# Side-chain changes in a minibinder for a DUF7832 protein

The target is a DUF7832 domain-containing protein from the Bacteroidota/Chlorobiota group.

Target sequence: MTNDKKSSHIQKTIYDNAKSHFLGNFPDSLPIEQAYVHIGMYLGWIIDTALYSEYFEDEAEMQIFRFKRREISCTILSEIWDGYLGYELFNKHGNMFTYYYYGGGLYRNDYDEVLVKKLPSIYHVKDTWENYEAIKTRIDVRFQDWKKLTGNL

Starting binder: MEEFEELLKTLGGHSDEEILEILKADIEAKKAKIKDYEENNPDDSPETKKEYRRLFRELLQARRNYQQMLERYERRKAQ

Here is the predicted structure of the unmutated complex.
Amino acid sequence: MTNDKKSSHIQKTIYDNAKSHFLGNFPDSLPIEQAYVHIGMYLGWIIDTALYSEYFEDEAEMQIFRFKRREISCTILSEIWDGYLGYELFNKHGNMFTYYYYGGGLYRNDYDEVLVKKLPSIYHVKDTWENYEAIKTRIDVRFQDWKKLTGNL
Amino acid sequence: MEEFEELLKTLGGHSDEEILEILKADIEAKKAKIKDYEENNPDDSPETKKEYRRLFRELLQARRNYQQMLERYERRKAQ
Repeated sequence: MTNDKKSSHIQKTIYDNAKSHFLGNFPDSLPIEQAYVHIGMYLGWIIDTALYSEYFEDEAEMQIFRFKRREISCTILSEIWDGYLGYELFNKHGNMFTYYYYGGGLYRNDYDEVLVKKLPSIYHVKDTWENYEAIKTRIDVRFQDWKKLTGNL
Repeated sequence: MEEFEELLKTLGGHSDEEILEILKADIEAKKAKIKDYEENNPDDSPETKKEYRRLFRELLQARRNYQQMLERYERRKAQ
């Protein structure tokens, strides 16, 4: 705890928000749930790795339980939060990694490579457990690499 | 689905193509309304946040209406 105060400055960052997609380039012809898929897959990964904050745990206890049982989709998970993905949702290490990985554009690069591939946009990726497991596997690798490079676990 | 069926009744007398144009224009109107609201209400007050959320729900509903009409249109063309 003391070392965290000296060695890092967690910025109050909003990493993504479905609102910006709806005001931006989200295709009119797609169902609106498709704007939440990439956000929800990341938030799902945060849940599976227990990198969420006490605030998120208190507010989303049932969603955490049901997601871990695969009873709600990544899309529903994100829709419950209106597509908001900000610093309040993550614990200290979650914020450090998310700032680096999501905020740094690296998640988007991996998402494009693993899931978007030849699809017209990130919004065309289907919310399936197969796709979730594929991107989760990539994020797991990036998280392990990040921990080694930074000495953060 | 009741909300969409009610909407179709209010748009009676228009072709399917005209309805699609009307609903797409509504999406653009809602986007413009939000951008105008942001420009004129830069504060973070609870009242501003509440109205902003309401405006976004209207945009989302406009998008749902267009998608539902588009699905209906494509089904009817496939007949």

Every binding outcome here is computed from a predicted structure, and nothing is measured.

## Mutant 1: E38Y + R57Y + R63F

The starting binder is the first reference for comparison. Its E38, on helix 2, grazes target L23, and R57, on helix 3, grazes target D82. Binder R63, also on helix 3, lies against target F22 and I32, hydrogen-bonds to the F22 backbone and forms a salt bridge with target D28. Are these changes likely to reinforce the interaction?

Prediction: Yes, it is likely reinforced, and this mutant becomes the reference.

F63 gives up the polar bonds and nestles among target F22, F26, D28 and I32. Neither new tyrosine keeps a steady contact, and binder E28 no longer sits near the like charge of target D28. An aromatic ring plausibly suits this largely nonpolar patch, though no change is tested alone.

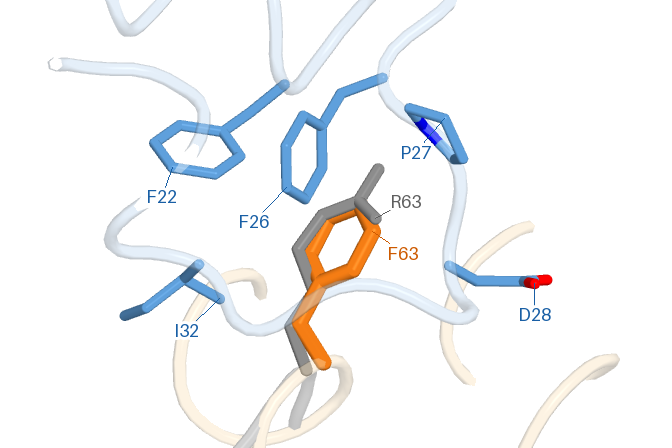
R63F beside target F22, F26, D28 and I32, with the old side chain gray, the new one orange and target residues blue. Only one of the repeated predictions is pictured each time, with dashes for its possible hydrogen bonds; the discussion ignores those that don't recur across predictions.

## Mutant 2: Q67I

Binder Q67, on helix 3, skims the target loop from D28 to P31. What is the expected affinity change with isoleucine here?

Prediction: A large decrease.

The mutant cannot be placed reliably on the target. Isoleucine branches close to the backbone and has no polar group, which may suit this partly polar loop poorly.

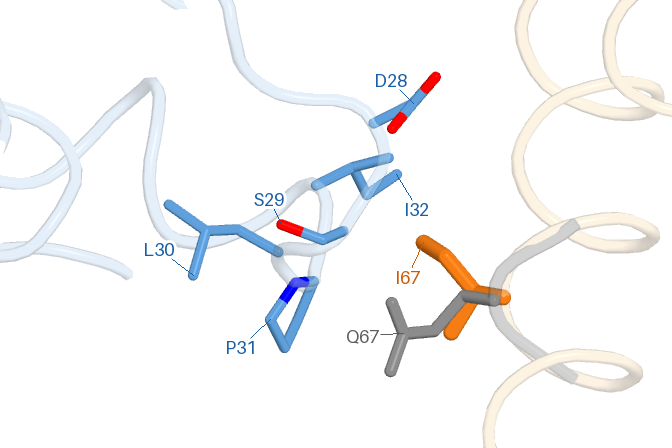
Q67I superimposed on the reference pose, near target D28 to I32.

## Mutant 3: L59I

Binder L59, on helix 3, lightly touches target F22 and L23. Would L59I be preferred over the reference for engaging the target?

Prediction: No, the reference is expected to bind far better.

No dependable binding arrangement emerges. The two side chains are equal in size and both nonpolar, so the likely difficulty is shape, with the branch now nearer the helix backbone.

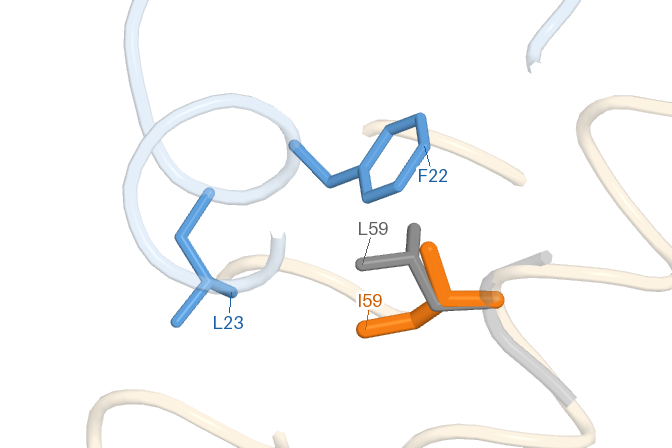
L59I overlaid on the reference pose, beside target F22 and L23.

## Mutant 4: L59V

The same binder leucine, at the edge of target F22 and L23, becomes the smaller valine. Would L59V make the binder better?

Prediction: Probably not; it looks much worse.

V59 does rest against both target residues, so the contacts do not explain the loss. Valine shares isoleucine's early branch, which helices generally accommodate less well than leucine.

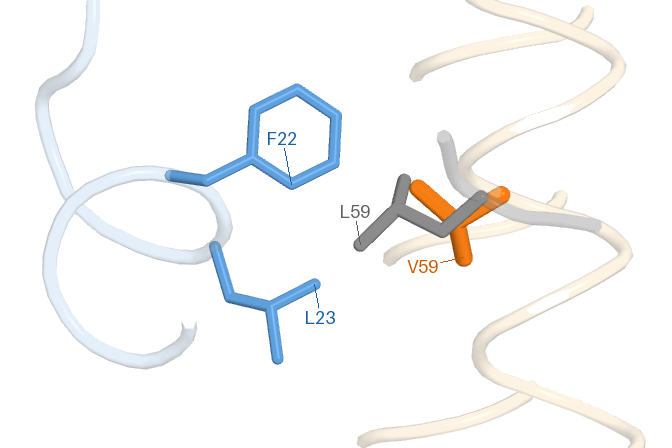
L59V with target F22 and L23.

## Mutant 5: F56Y + F63Y + Q67L

Along binder helix 3, F56 leans on target K19 and L23, F63 sits among target F22, F26, D28 and I32, and Q67 brushes the target loop. Are these changes likely to make the binder stickier?

Prediction: No, likely far less sticky.

The binder's placement becomes uncertain. The added hydroxyls may be costly to bury, or leucine may suit the loop poorly, but these effects cannot be separated.

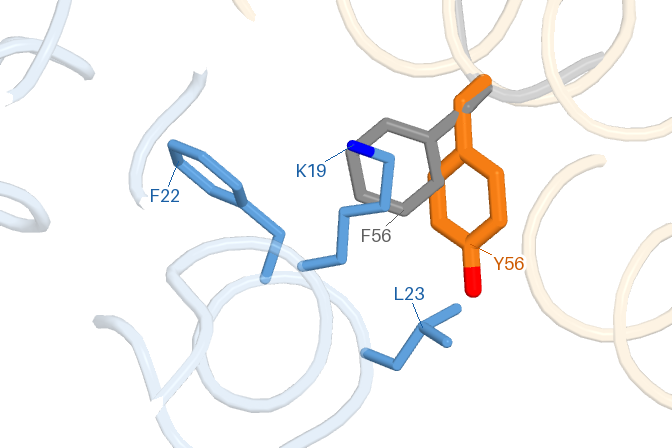
F56Y superimposed on the reference pose, with target K19, F22 and L23.

## Mutant 6: L59R + Q67K

Binder L59 grazes target F22 and L23, while Q67 grazes target D28 to P31. Are positive charges at both positions likely to reinforce the interaction?

Prediction: No, it is likely undermined severely.

The modelled complex is unreliable. Target D28 offers a negative charge near binder position 67, but arginine beside two nonpolar target side chains may cost more than any attraction returns.

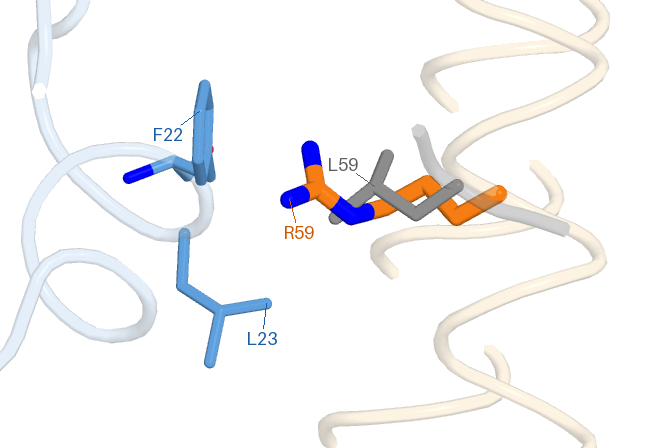
L59R overlaid on the reference pose, beside target F22 and L23.

## Mutant 7: Y52W + F56Q

Binder Y52, on helix 3, rests on target K19, and F56 meets target K19 and L23. How is affinity expected to change with a larger ring at 52 and an amide at 56?

Prediction: A steep decrease.

No convincing bound position is found. Glutamine probably loses the nonpolar cover that F56 provides, although the bulk of tryptophan could also contribute.

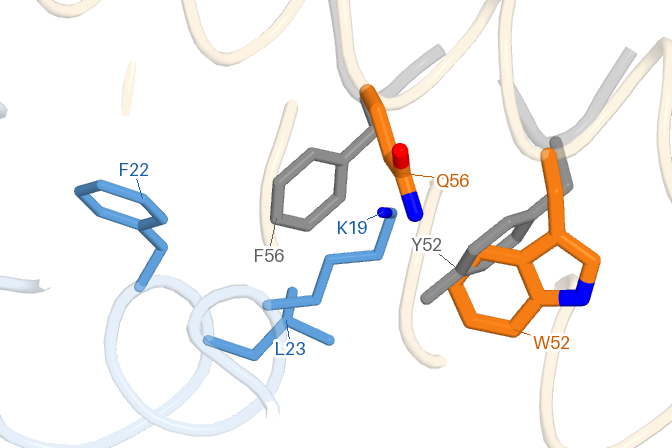
Y52W + F56Q superimposed on the reference pose, with target K19, F22 and L23.

## Mutant 8: Y52T

Binder Y52, lying against target K19, becomes the small, polar threonine. Would this mutant be preferred over the reference?

Prediction: Yes, it is expected to bind better, and it becomes the reference.

T52 has no lasting target contact, but binder L59 now settles against target F22. Removing the large ring may let helix 3 seat more favorably.

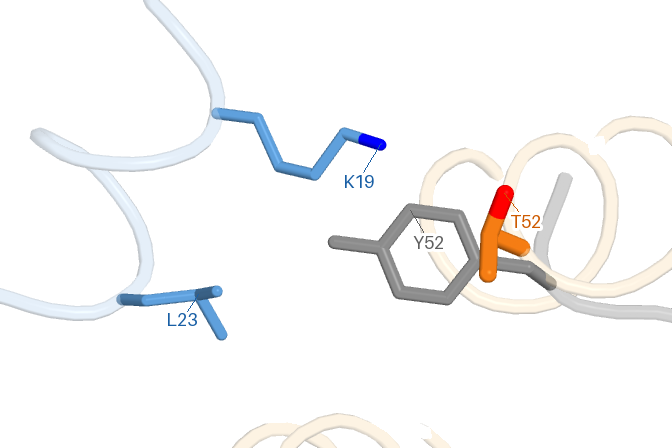
Y52T with target K19 and L23.

## Mutant 9: F56E

In the current reference, binder F56 presses on target K19 and F22. Would glutamate here make the binder better?

Prediction: Probably not; it looks far worse.

The mutant has no well-defined place on the target. Glutamate could in principle pair with target K19, but covering that lysine's hydrocarbon stem and its nonpolar neighbors appears to matter more.

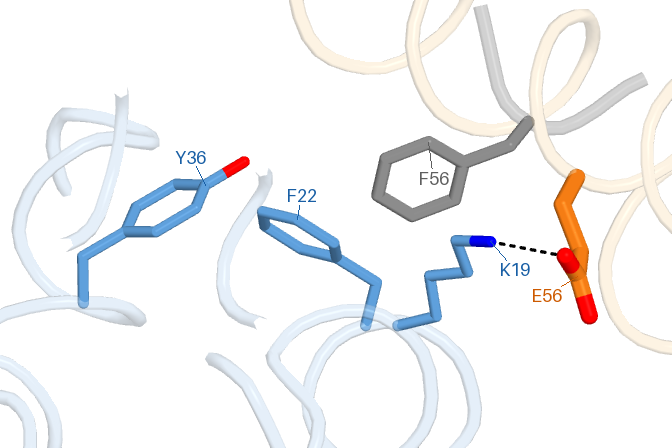
F56E with target K19, F22 and Y36.

## Mutant 10: I27V + L59R + F63I

Binder I27, on helix 2, just reaches target D28. Binder L59 and F63 share target F22, with F63 also meeting target F26, D28 and I32. Is this combination likely to make the binder stickier?

Prediction: No, likely much less sticky.

No trustworthy complex results. Adding a charge and removing a ring could both spoil the packing around target F22. The share due to I27V is unknown.

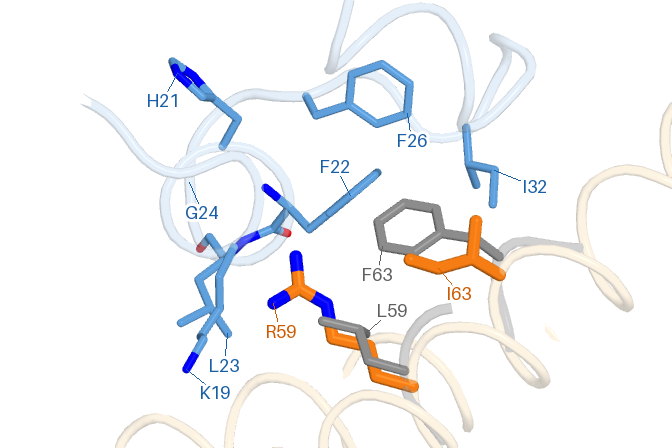
L59R + F63I overlaid on the reference pose, near target F22, L23, F26 and I32.

## Mutant 11: Y38E + Q67F

Binder Y38 makes glancing contact with target K19 and L23, as Q67 does with target D28 to P31. Are glutamate at 38 and phenylalanine at 67 likely to reinforce the interaction?

Prediction: No, it is likely undermined badly.

The binder docks differently, with E38 hydrogen-bonding to target N109 and F67 against target M96 and Y99. These contacts lie outside the original site and probably reflect a poorer fit there.

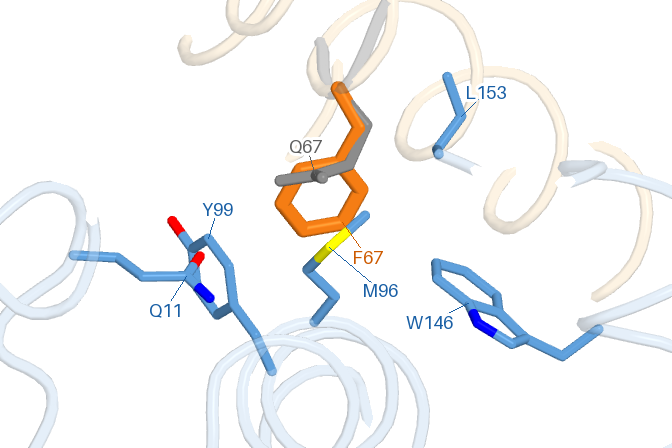
Q67F near target M96, Y99 and W146, with the reference binder superimposed on the mutant's pose.

## Mutant 12: K24R + F63L

Binder K24, on helix 2, forms a salt bridge with target D28, and F63 lies among target F22, F26, D28 and I32. What affinity change is expected from K24R + F63L?

Prediction: A large decrease.

The bound arrangement is left in doubt. Arginine keeps the positive charge, so losing the broad, flat ring at 63 is the more plausible cause, though neither change is isolated.

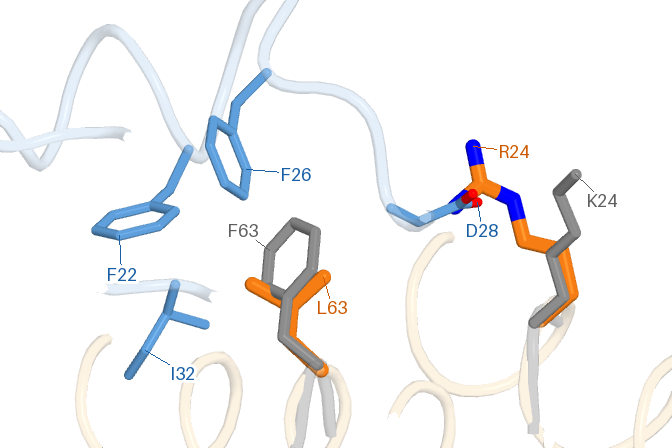
K24R + F63L overlaid on the reference pose, with target F22, F26, D28 and I32.

## Mutant 13: I34V + Q67F

Binder I34, on helix 2, sits against target L23, while Q67 skims the target loop. Would this mutant be preferred over the reference for engaging the target?

Prediction: No, the reference is modelled to bind far better.

The binder finds no reliable seat. Valine may cover target L23 less fully, and phenylalanine may fit the loop poorly, which would agree with mutant 11.

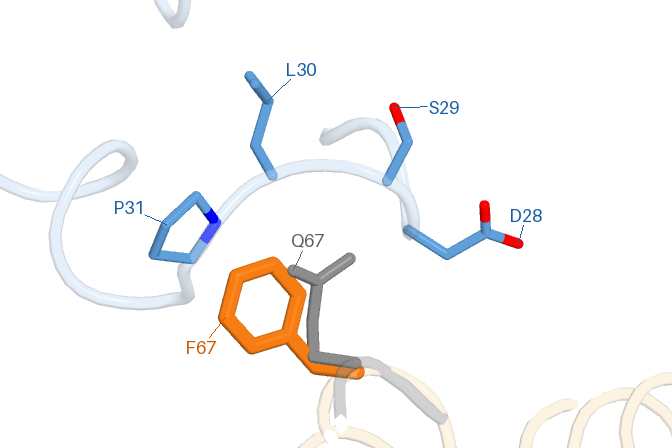
Q67F superimposed on the reference pose, beside target D28 to P31.

## Mutant 14: T52V + Q67H

Binder T52 has no steady partner on the target, and Q67 only brushes target D28 to P31. Would valine and histidine make the binder better?

Prediction: Probably, yes. Both changes pass into the reference.

H67 lies against target L30 and P31, while V52 still lacks a steady contact. A compact, polar ring may give the proline a flat face to rest on while tolerating the polar residues nearby. Valine could also help, since it favors a helix slightly more than threonine does.

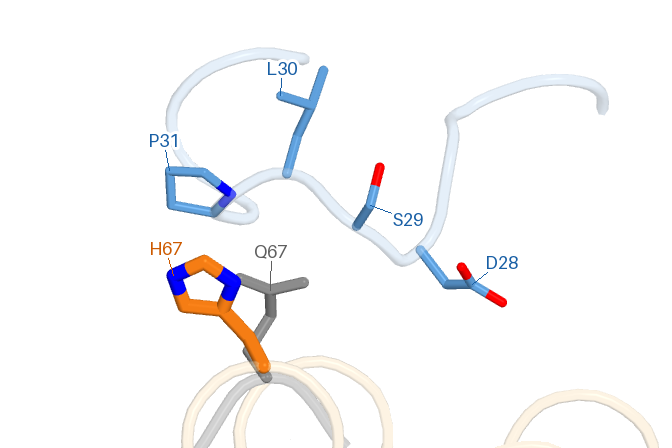
Q67H with target D28, S29, L30 and P31.

## Mutant 15: M1N + Y38E + H67Y

Binder M1, in a loop at the chain's start, has no steady target contact. Y38 grazes target L23, and H67 rests on target L30 and P31. Are these changes likely to make the binder stickier?

Prediction: No, likely far less sticky.

The binder relocates, with E38 hydrogen-bonding to target N109, Y67 meeting target M96 and W146, and N1 unengaged. As in mutant 11, glutamate at 38 accompanies a six-membered ring at 67, and either might disfavor the original site.

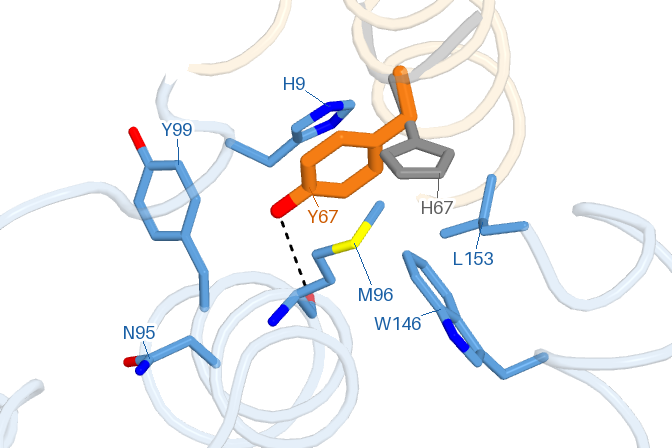
H67Y near target M96, Y99 and W146, with the reference binder overlaid on the mutant's pose.

## Mutant 16: K31R

Binder K31, on helix 2, lies along target L23. Is arginine here likely to reinforce the interaction?

Prediction: No, it is likely undermined by a wide margin.

R31 hydrogen-bonds to the backbone of target F22 and F26, and binder K24 gains packing against target D28. These added contacts do not account for the loss. Perhaps drawing arginine's charged head out of water costs more than the new bonds repay.

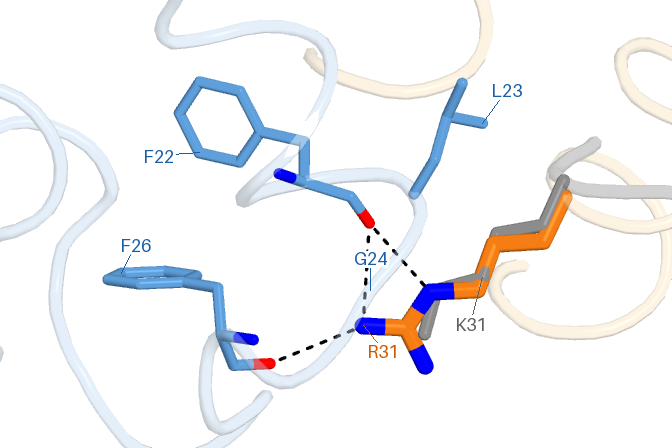
K31R with target F22, L23, G24 and F26.

## Mutant 17: F56L + H67R

Binder F56 covers target K19 and L23, and H67 meets target L30 and P31. What is the expected affinity change when leucine and arginine replace these rings?

Prediction: A sharp decrease.

The mutant cannot be positioned with confidence. Leucine may cover too little surface, and a long, charged arginine may be a poor partner for target L30 and P31. Either could be responsible.

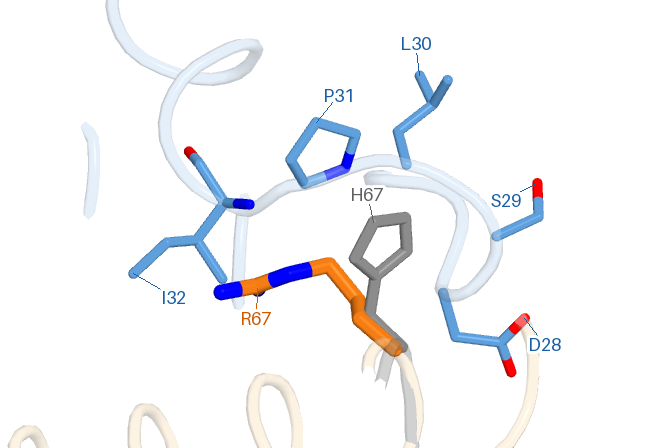
H67R superimposed on the reference pose, near target D28 to I32.

## Mutant 18: I27Y + H67I

Binder I27 lightly touches target D28, while H67 leans on target L30 and P31. Would I27Y + H67I be preferred over the reference?

Prediction: No, the reference is expected to bind much better.

No clear binding mode appears. Isoleucine at 67 fares poorly alone in mutant 2, so it may be enough to explain this result, leaving the effect of Y27 open.

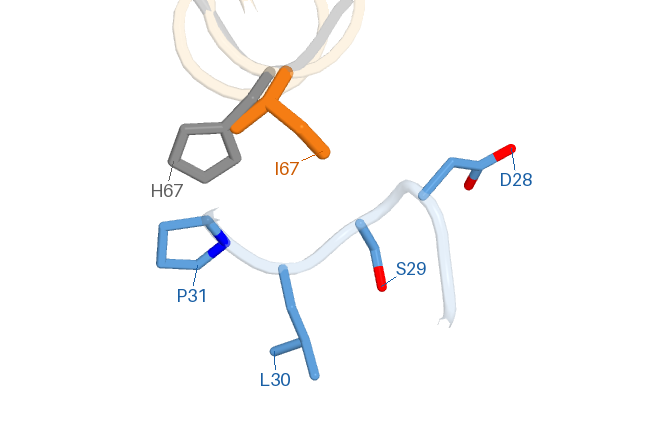
H67I overlaid on the reference pose, beside target D28 to P31.

## Mutant 19: H67Y

Binder H67, against target L30 and P31, becomes tyrosine with no accompanying change. Would this make the binder better?

Prediction: Probably not; it looks far worse.

The binder shifts, and Y67 holds no steady target contact. An aromatic ring alone is evidently not enough, which suggests that the loop favors histidine's smaller size or its particular polar groups.

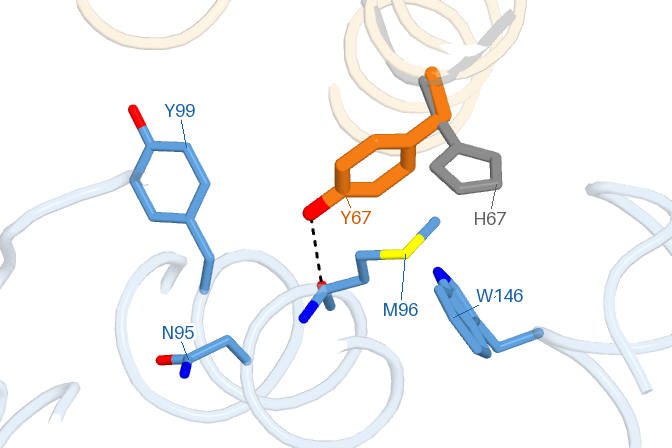
H67Y near target N95, M96, Y99 and W146, with the reference binder superimposed on the mutant's pose.

## E38Y + Y52V + R57Y + R63F + Q67H

The best design overall is mutant 14, which carries these changes relative to the start. It is predicted to bind far better than the starting binder, and its interface is modelled with confidence.

Final binder: MEEFEELLKTLGGHSDEEILEILKADIEAKKAKIKDYYENNPDDSPETKKEVRRLFYELLQAFRNYHQMLERYERRKAQ

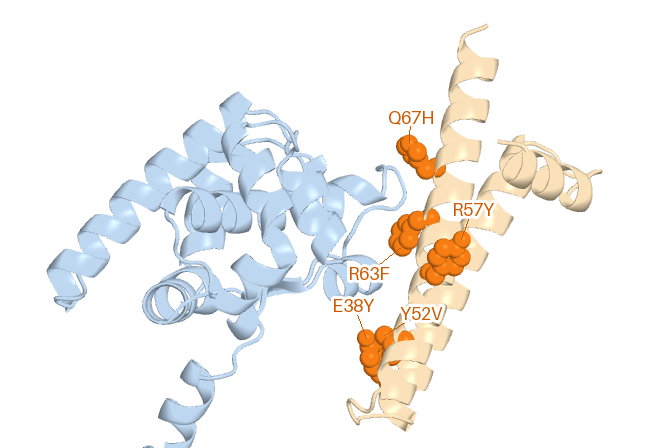
The whole final complex, with the target pale blue, the binder pale orange and side chains that differ from the start as orange spheres.

## What this target wants from a binder

The predictions favor nonpolar cover for target F22, L23, F26 and I32, supplied mainly by binder helix 3. At its center are phenylalanines at 56 and 63 and leucine at 59, alongside the untested L60. Glutamate at 56 and isoleucine or valine at 59 are each harmful alone. Other replacements for F56, L59 and F63 also fare poorly, but appear only in combinations.

At binder position 67, the predictions favor a medium-sized polar residue, with histidine against target L30 and P31 in the best design and glutamine workable. Isoleucine and tyrosine are each unfavorable, and leucine, phenylalanine, lysine and arginine occur only in much poorer combinations. Nearby, the untested binder residues R64, Y66 and L70 meet target I32, D28 and S29, respectively. Binder position 52 does better with a small threonine or valine than with tyrosine, even at the cost of a contact.

On helix 2, the favored design keeps K24 paired with target D28, and K31 and I34 against target L23. The predictions argue against adding charge to the nonpolar center, and against assuming that similar side chains are interchangeable: both L59I and K31R preserve the chemical class, yet sharply reduce predicted binding.